Q: The target is a DivIVA domain-containing protein from Bacillota.

Target sequence: MFKLYSAKEVRALVQRLKEEYDGVLKRQRELTEEIREDNRRLRARLSVLEGQRGEVSEALMRAVAEGERIKKEGSEQAENDRKELKLLCDKCRLLSDRLSAQYPDEEDVRDFQAFTHSLRVYLGEEEDEEPAFDMEEVLNPKQPLDLSKLCRELGLMEEES

Starting minibinder: DERKEEVKEDIFIIKLLELLLLKLQLQRIERRIEAAEDDEDDEEGEERLKKLKKQKKAVEDQIDSLKDRILEMMEEAEEEDDD

Structure prediction before any mutation:
């Protein structure tokens, strides 16, 4: 059995429900917009960092492509792997030096710097040669770092809005 | 606050680079192990293979720890935005 409502009571109920629903939608939209804005800021800063560190961005894209090539090639690829890894490590060391100057008190930056140094020493023990790369020879158009692609290839979850 | 967010973003990027370097190092070690298995007939080959397998394990552990740390950083960033 249903309670009978006057037309005035029905309109009041509908208006109250509409106001409550609109309030929930507004809050949800505000939260979504905040997340989207944060994502835009992060991507903008990543783009600026890629522009400042185009050499590292290019080396990363080359290393990803080289990793796929290495999976398909034969038994002598370990030396090519060492050379490419040493090249990337040297680029990361340059980045770490610049970040250390920018953030001198950050422990994670110092830890990264120490890591890249240790890796470079390890890779150099097999053959003590100067890096074969010349900045002019390896310099290519600076490319933005594709963070979404990098995360997918590293096995991390893709960032969502 | 803006500067603090820039630092966090830069730290996130270097952690991803570290993970990339470690994964490439692992691929190199795996190729070296495959090559050493073909030459394991002598005593020197067995010693080299054992050393390589130790290095592989160490790098794998470092990768797992770093992946956990990166995922933790991603969750922390989302939690801060909610507050």
């Amino acid at each position: 059995m249903f309670k009978l409502y006057s037309a005035k009571e029905v309109r009041a109920l509908v208006q109250r429900l509409k106001e409550e629903y609109d309030g929930v939608l507004k809050r949800q939209r505000e939260l979504t917009e905040e997340i989207r804005e944060d994502n835009r800021r992060l991507r903008a800063r990543l783009s600026v960092l890629e522009g400042q560190r185009g050499e590292v961005s290019e080396a990363l894209m080359r290393a990803v492509a080289e990793g796929e090539r290495i999976k398909k090639e034969g038994s002598e690829q370990a030396e090519n792997d060492r050379k490419e890894l040493k090249l990337l490590c040297d680029k990361c060391r340059l980045l770490s030096d610049r970040l250390s100057a920018q953030y001198p008190d950050e422990e994670d930056v110092r830890d990264f710097q120490a890591f890249t140094h240790s890796l470079r020493v390890y890779l150099g023990e097999e053959e003590d040669e100067e890096p074969a790369f010349d900045m002019e020879e390896v310099l290519n158009p600076k490319q933005p770092l594709d963070l979404s692609k990098l995360c997918r290839e590293l096995g991390l979850m893709e960032e969502e809005s | 606050d803006e500067r603090k967010e820039e630092v966090k973003e830069d730290i996130f990027i270097i952690k991803l680079l570290e993970l990339l370097l470690l994964k490439l190092q692992l691929q190199r070690i795996e190729r070296r192990i495959e090559a050493a298995e073909d030459d394991e007939d002598d005593e020197e080959g067995e010693e080299r293979l054992k050393k390589l397998k130790k290095q592989k394990k160490a790098v794998e552990d470092q990768i797992d720890s770093l992946k956990d740390r990166i995922l933790e950083m991603m969750e922390e960033a989302e939690e801060e935005d909610d507050d």

The structures and outcomes here are all computed predictions, with no binding measurements behind them.

Tell me whether E18Q, L21I and K67Y leave the binder better or worse at binding than the starting design, our reference.

A: Worse, the model predicts. Leu21, in the binder's first helix, nestles among the target's Leu88, Cys89, Cys92, Phe115 and Leu119. Isoleucine, which branches nearer the backbone, keeps only Phe115 and Leu119. Binder Gln18 loses target Phe112, and Tyr67, in the second helix, has no lasting contact. Poorer filling of that hydrophobic pocket is a plausible cause, but the mutations came together.

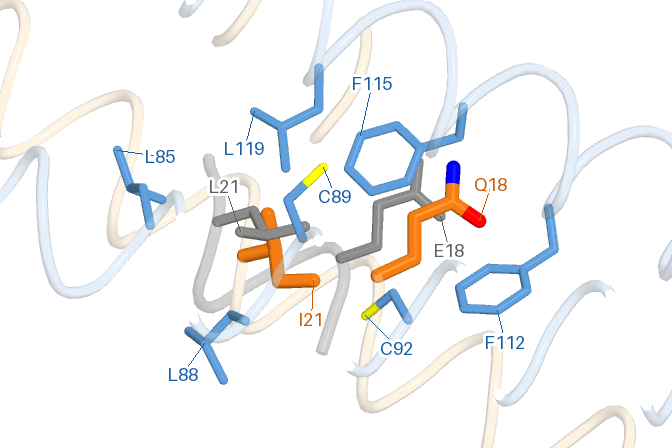
L21I and E18Q near target Leu88, Cys92, Phe112 and Phe115, with old side chains gray, new ones orange and target residues blue. Dashes in these pictures mark polar contacts in a single prediction; the text counts only contacts that most of the models share.

Q: What's the verdict on V7L with A35V?

A: Favourable: predicted binding improves, and this mutant becomes the reference. Both sit in the binder's first helix. Leu7 lies against the target's loop residues Tyr103 and Glu106, as valine did, while Val35 grazes target Ser75, where alanine had no regular partner. Extra nonpolar surface may help, though neither mutation can be credited alone.

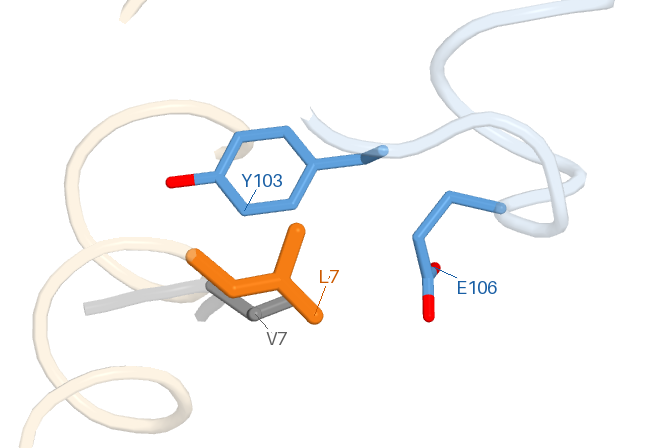
V7L beside target Tyr103 and Glu106.

Q: Tighter or looser binding after L7F, K15R and K67R?

A: Looser, in the prediction. The binder's Phe7 still meets target Tyr103 and Glu106, and Arg15 preserves the salt bridge to target Asp108. But Arg67 only brushes target Leu156, which lysine rested against, and binder Ile14 loses target Val109. The bulkier side chains may nudge the helix out of its best fit.

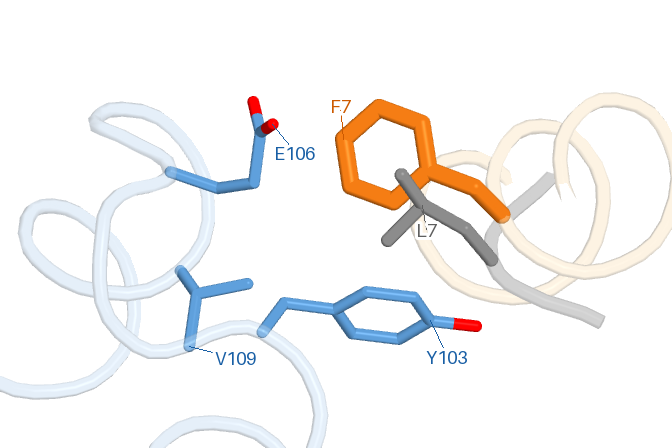
L7F with target Tyr103, Glu106 and Val109.

Q: Which better describes E18Q on its own: a stronger binder than the reference, or a weaker one?

A: A stronger one, by prediction, and it is carried forward. The binder settles differently, but Gln18 lies against the target's Phe112 and Phe115 just as glutamate did. A neutral amide probably costs less to bury beside aromatic rings than a charged carboxylate. This suggests that the first mutant suffered from its other mutations.

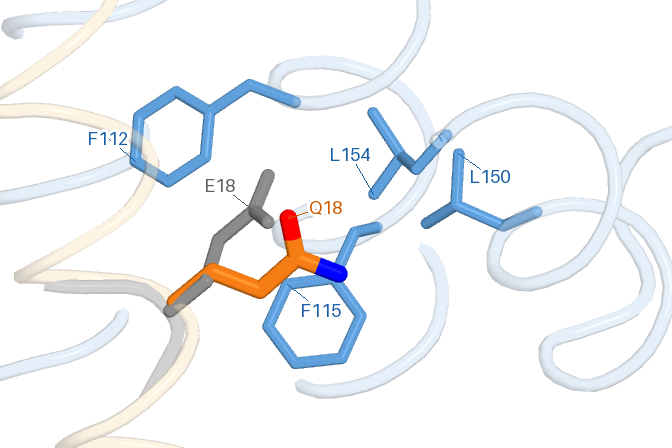
E18Q near target Phe112 and Phe115, with the old binder overlaid on the new pose.

Q: Should F12L, L16K and L21V go into affinity maturation?

A: No; the model suggests they undermine binding. The binder's Val21 keeps target Leu88, Phe115 and Leu119 but no longer reaches Cys89 or Cys92. Leu12 gives up phenylalanine's faint touch on target Leu49, and position 16 has no stable contact before or after. An underfilled pocket is again the suspect, though not isolated.

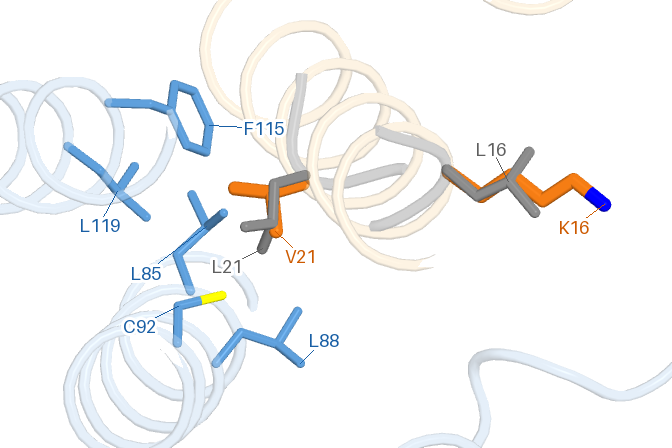
L21V and L16K with target Leu88, Cys92, Phe115 and Leu119, the old binder superimposed on the new pose.

Q: Is the mutant with K15R and L21Y a downgrade from the reference?

A: Yes, a large predicted downgrade. The binder cannot be placed reliably, so there are no new contacts to interpret. Before, its Lys15 lay against target Asp108 and Leu21 filled the pocket. Tyrosine's ring and hydroxyl may be too much for that space, although K15R, also present in an earlier losing mutant, cannot be cleared.

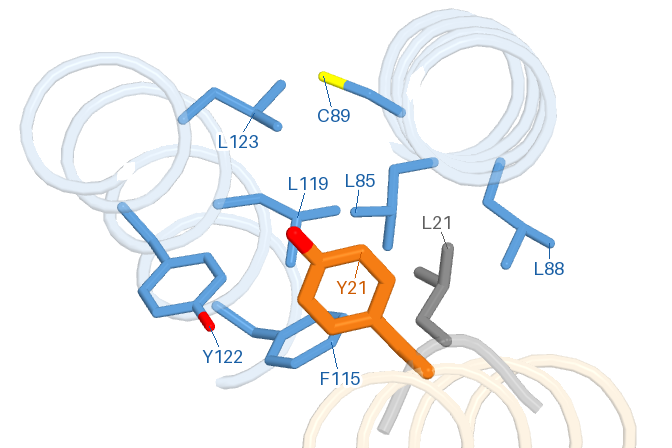
L21Y with target Leu85, Leu88, Phe115 and Leu119.

Q: Tell me whether the mutant with E6Y, L20R and I29M binds the target better or worse than the reference.

A: Neither; predicted binding looks about equal, so the reference stays. The binder's Arg20 keeps target Leu88 but drops leucine's contacts with Leu60 and Val64. Its long stem may partly stand in for leucine. Binder Tyr6 and Met29 only skim target Tyr103 and Tyr122 respectively, like the residues they replace.

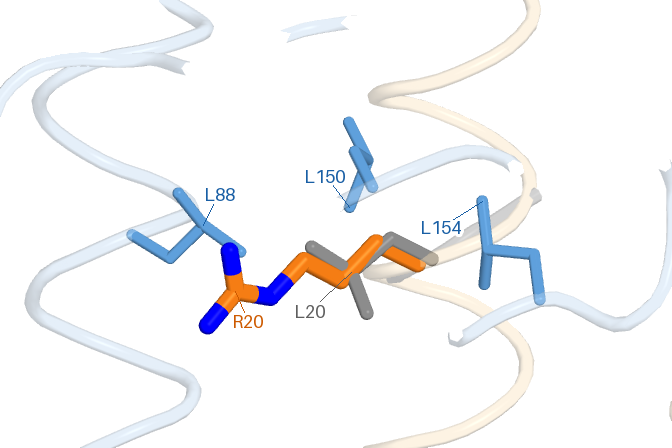
L20R near target Leu88, Leu150 and Leu154, with the old binder overlaid on the new pose.

Q: What's the verdict on F12D, L20Y and R32A?

A: Unfavourable, with weaker predicted binding. The binder's Tyr20 loses target Leu60 and Val64 and hardly reaches Leu88. Asp12 and Ala32 give up light contacts with target Leu49 and Tyr122, and binder Gln55 loses its hydrogen bond to Tyr122. A rigid ring may adapt less well at position 20 than flexible arginine, but the other mutations could be responsible.

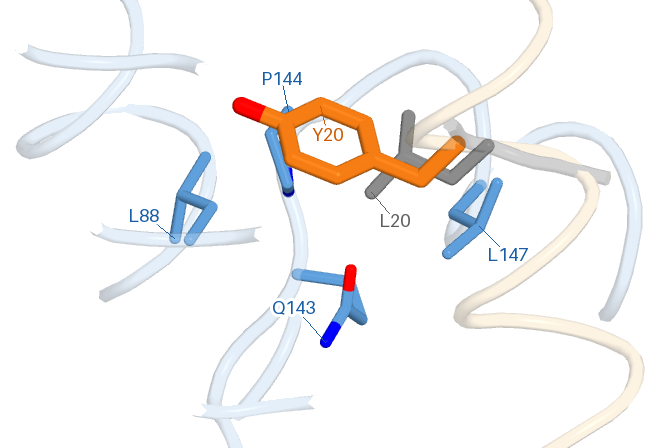
L20Y near target Leu88, Pro144 and Leu147, the old binder superimposed on the new pose.

Q: Tighter or looser after R31K, Q62M and E78A?

A: Neither, really, in the prediction. The binder's Lys31 retains contact with target Gln77 and the salt bridge to Asp81, but loses arginine's hydrogen bonds to the backbone of Ile70 and Gly74. In the binder's second helix, Met62 gains target Phe115, while position 78 stays out of contact. Either those bonds matter little or the gains offset them.

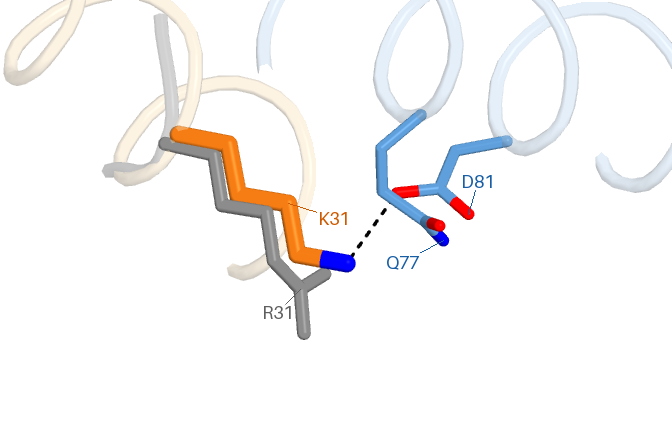
R31K beside target Gln77 and Asp81, with the old binder overlaid on the new pose.

Q: Is the L21S mutant a stronger binder than the reference, or a weaker one?

A: A weaker one, the model says. The binder's small, polar Ser21 keeps only target Phe115, abandoning Leu88, Cys89, Cys92 and Leu119. New polar contacts from binder Arg28 to target Tyr122 and Glu126 do not make up for it. As a lone mutation, this is the clearest evidence that the pocket favours leucine's size and hydrophobicity.

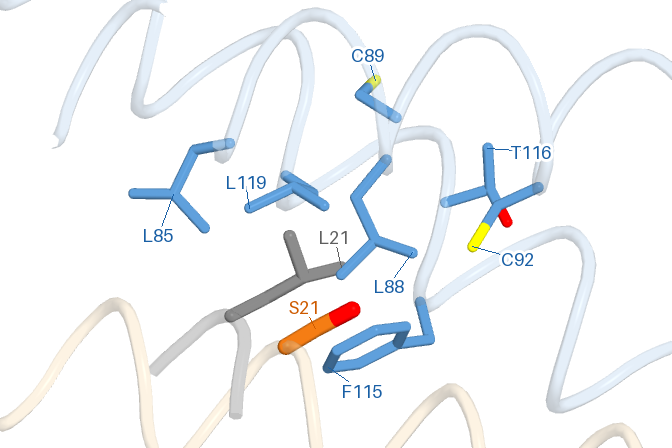
L21S among target Leu88, Cys89, Cys92, Phe115 and Leu119.

Q: Should I11M, I14L and E30D go into affinity maturation?

A: Optional; predicted binding seems unaffected, and they are left out. The binder's Met11 extends beyond target Asp108 to Tyr103, Glu106 and Val109. Leu14 adds target Leu99 to Val109 and Phe112, and position 30 stays clear of the target. The wider contact brings no evident benefit, perhaps because the isoleucines already serve well.

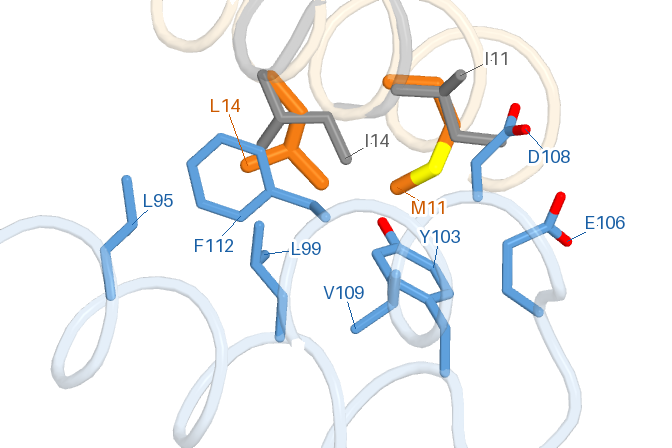
I14L and I11M near target Leu99, Tyr103, Val109 and Phe112, the old binder superimposed on the new pose.

Q: Should Q62R be considered a downgrade?

A: No, the prediction makes it essentially a lateral move. The binder's Gln62 has no regular partner, and arginine only glances off target Phe115. This second-helix position seems peripheral, which fits the earlier mutant with methionine there.

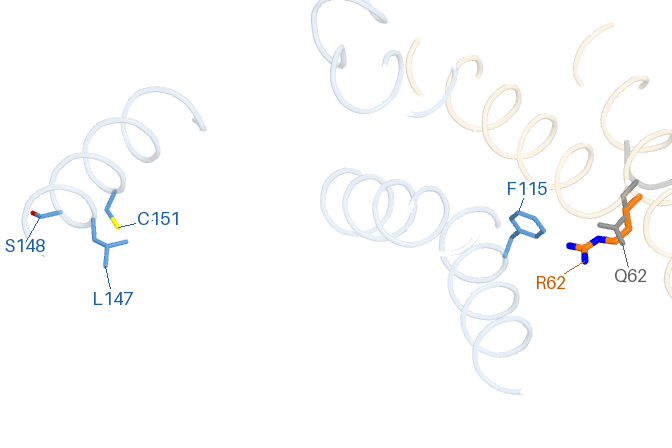
Q62R with target Phe115, Leu147 and Cys151.

Q: Tell me whether K15H leaves the binder holding the target better or worse than the reference does.

A: Neither; the two are predicted to bind about equally. The binder's His15 rests against target Asp108 as lysine did, and binder Arg69 picks up a salt bridge to that aspartate. A full positive charge at position 15 seems dispensable, possibly because another residue can supply it.

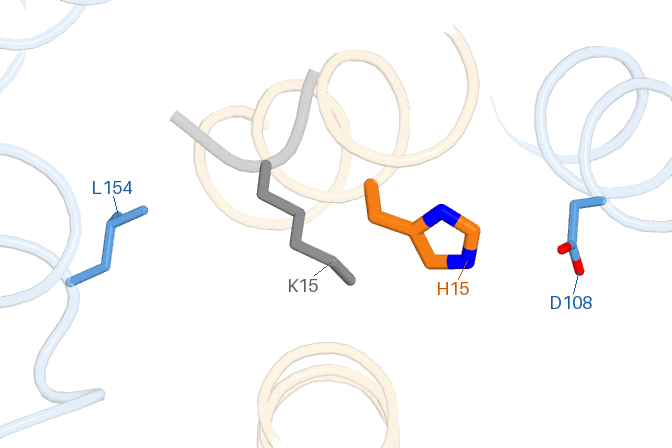
K15H with target Asp108 and Leu154.

Q: What's the verdict on M73R?

A: Neutral. Predicted binding is unchanged. Met73, in the binder's second helix, makes no lasting contact, whereas arginine forms a salt bridge with target Asp108. An ion pair near solvent often gains little over hydration, which may be the case here.

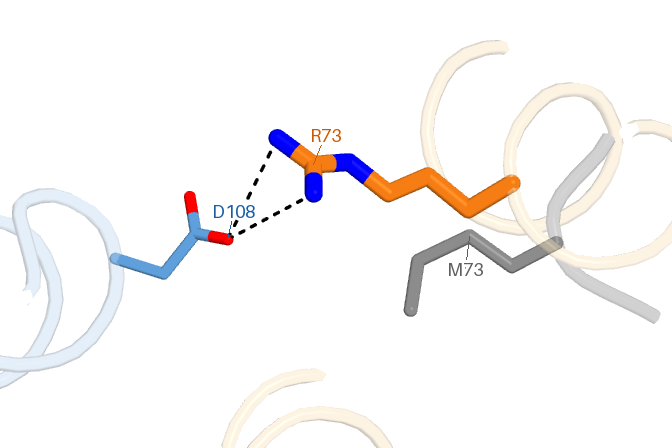
M73R and target Asp108, with the old binder overlaid on the new pose.

Q: Tighter or looser after D10E?

A: Neither, as modelled. The binder's Asp10 touches target Leu99 and Tyr103 and hydrogen-bonds to the tyrosine; the longer glutamate keeps only Leu99. Meanwhile binder Ile70 and Leu71 gain target Leu156, so the hydrogen bond may be either minor or compensated.

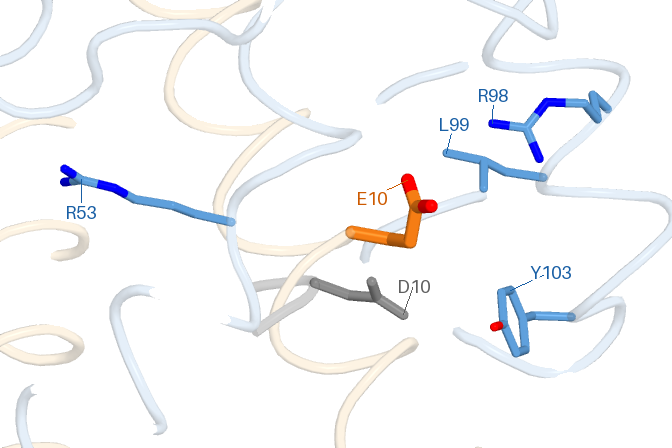
D10E beside target Leu99 and Tyr103.

Q: With E6K, R28I and R31L, is the binder stronger than the reference, or weaker?

A: Stronger, according to the prediction, and all three are kept. Where binder Glu6 skimmed target Tyr103, lysine hydrogen-bonds to Asn140 and the backbone of Leu139. Binder Ile28 keeps target Asp81 and Arg82, adds Leu85, and removes a positive charge from beside Arg82, though binder Arg32 now approaches it. Leu31 trades arginine's hydrogen bonds and salt bridge for nonpolar contact with target Gln77 and Ala78. Hydrophobic side chains may suit this stretch of target helix, but no mutant separates the three contributions.

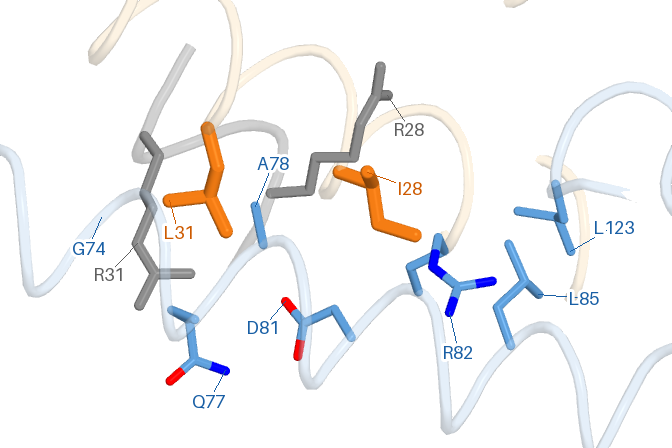
R31L and R28I along target Gln77, Ala78, Asp81, Arg82 and Leu85.

Q: Which design comes out best overall?

A: That last mutant, which carries E6K, V7L, E18Q, R28I, R31L and A35V. It is predicted to bind far better than the starting design, with a confidently modelled interface.

Final sequence: DERKEKLKEDIFIIKLLQLLLLKLQLQIIELRIEVAEDDEDDEEGEERLKKLKKQKKAVEDQIDSLKDRILEMMEEAEEEDDD

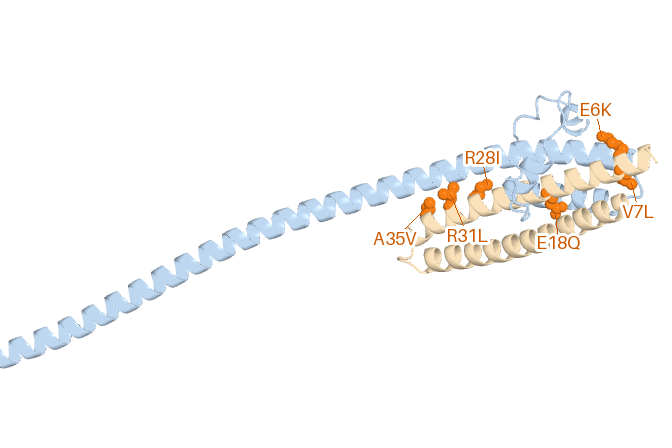
The whole final complex, with the target pale blue, the binder pale orange and side chains that differ from the start as orange spheres.

Q: What does this target want from a binder?

A: The predictions favour a long helix with a mostly hydrophobic face. At its centre, binder Leu21 fills the pocket of target Leu85, Leu88, Cys92, Phe115 and Leu119. Binder Ile14, Leu17 and Leu22 cover the neighbouring surface around target Phe112 and Phe115, where position 18 does better with neutral glutamine than glutamate. Binder Leu16, Leu19 and Leu20 meet the target's C-terminal leucines, helped by Lys67 and Ile70 from the second helix.

Toward the ends of the first helix, the favoured combinations put lysine at 6, within reach of target Asn140, and aliphatic side chains at 7, 28, 31 and 35, although these were only tested in groups.

The predictions argue most against replacing binder Leu21: every mutant with a smaller, beta-branched or aromatic residue there fares worse. Aromatic rings at 7 and 20 are also suspect, on weaker evidence, and adding contacts at 62 or 73 brings no predicted gain.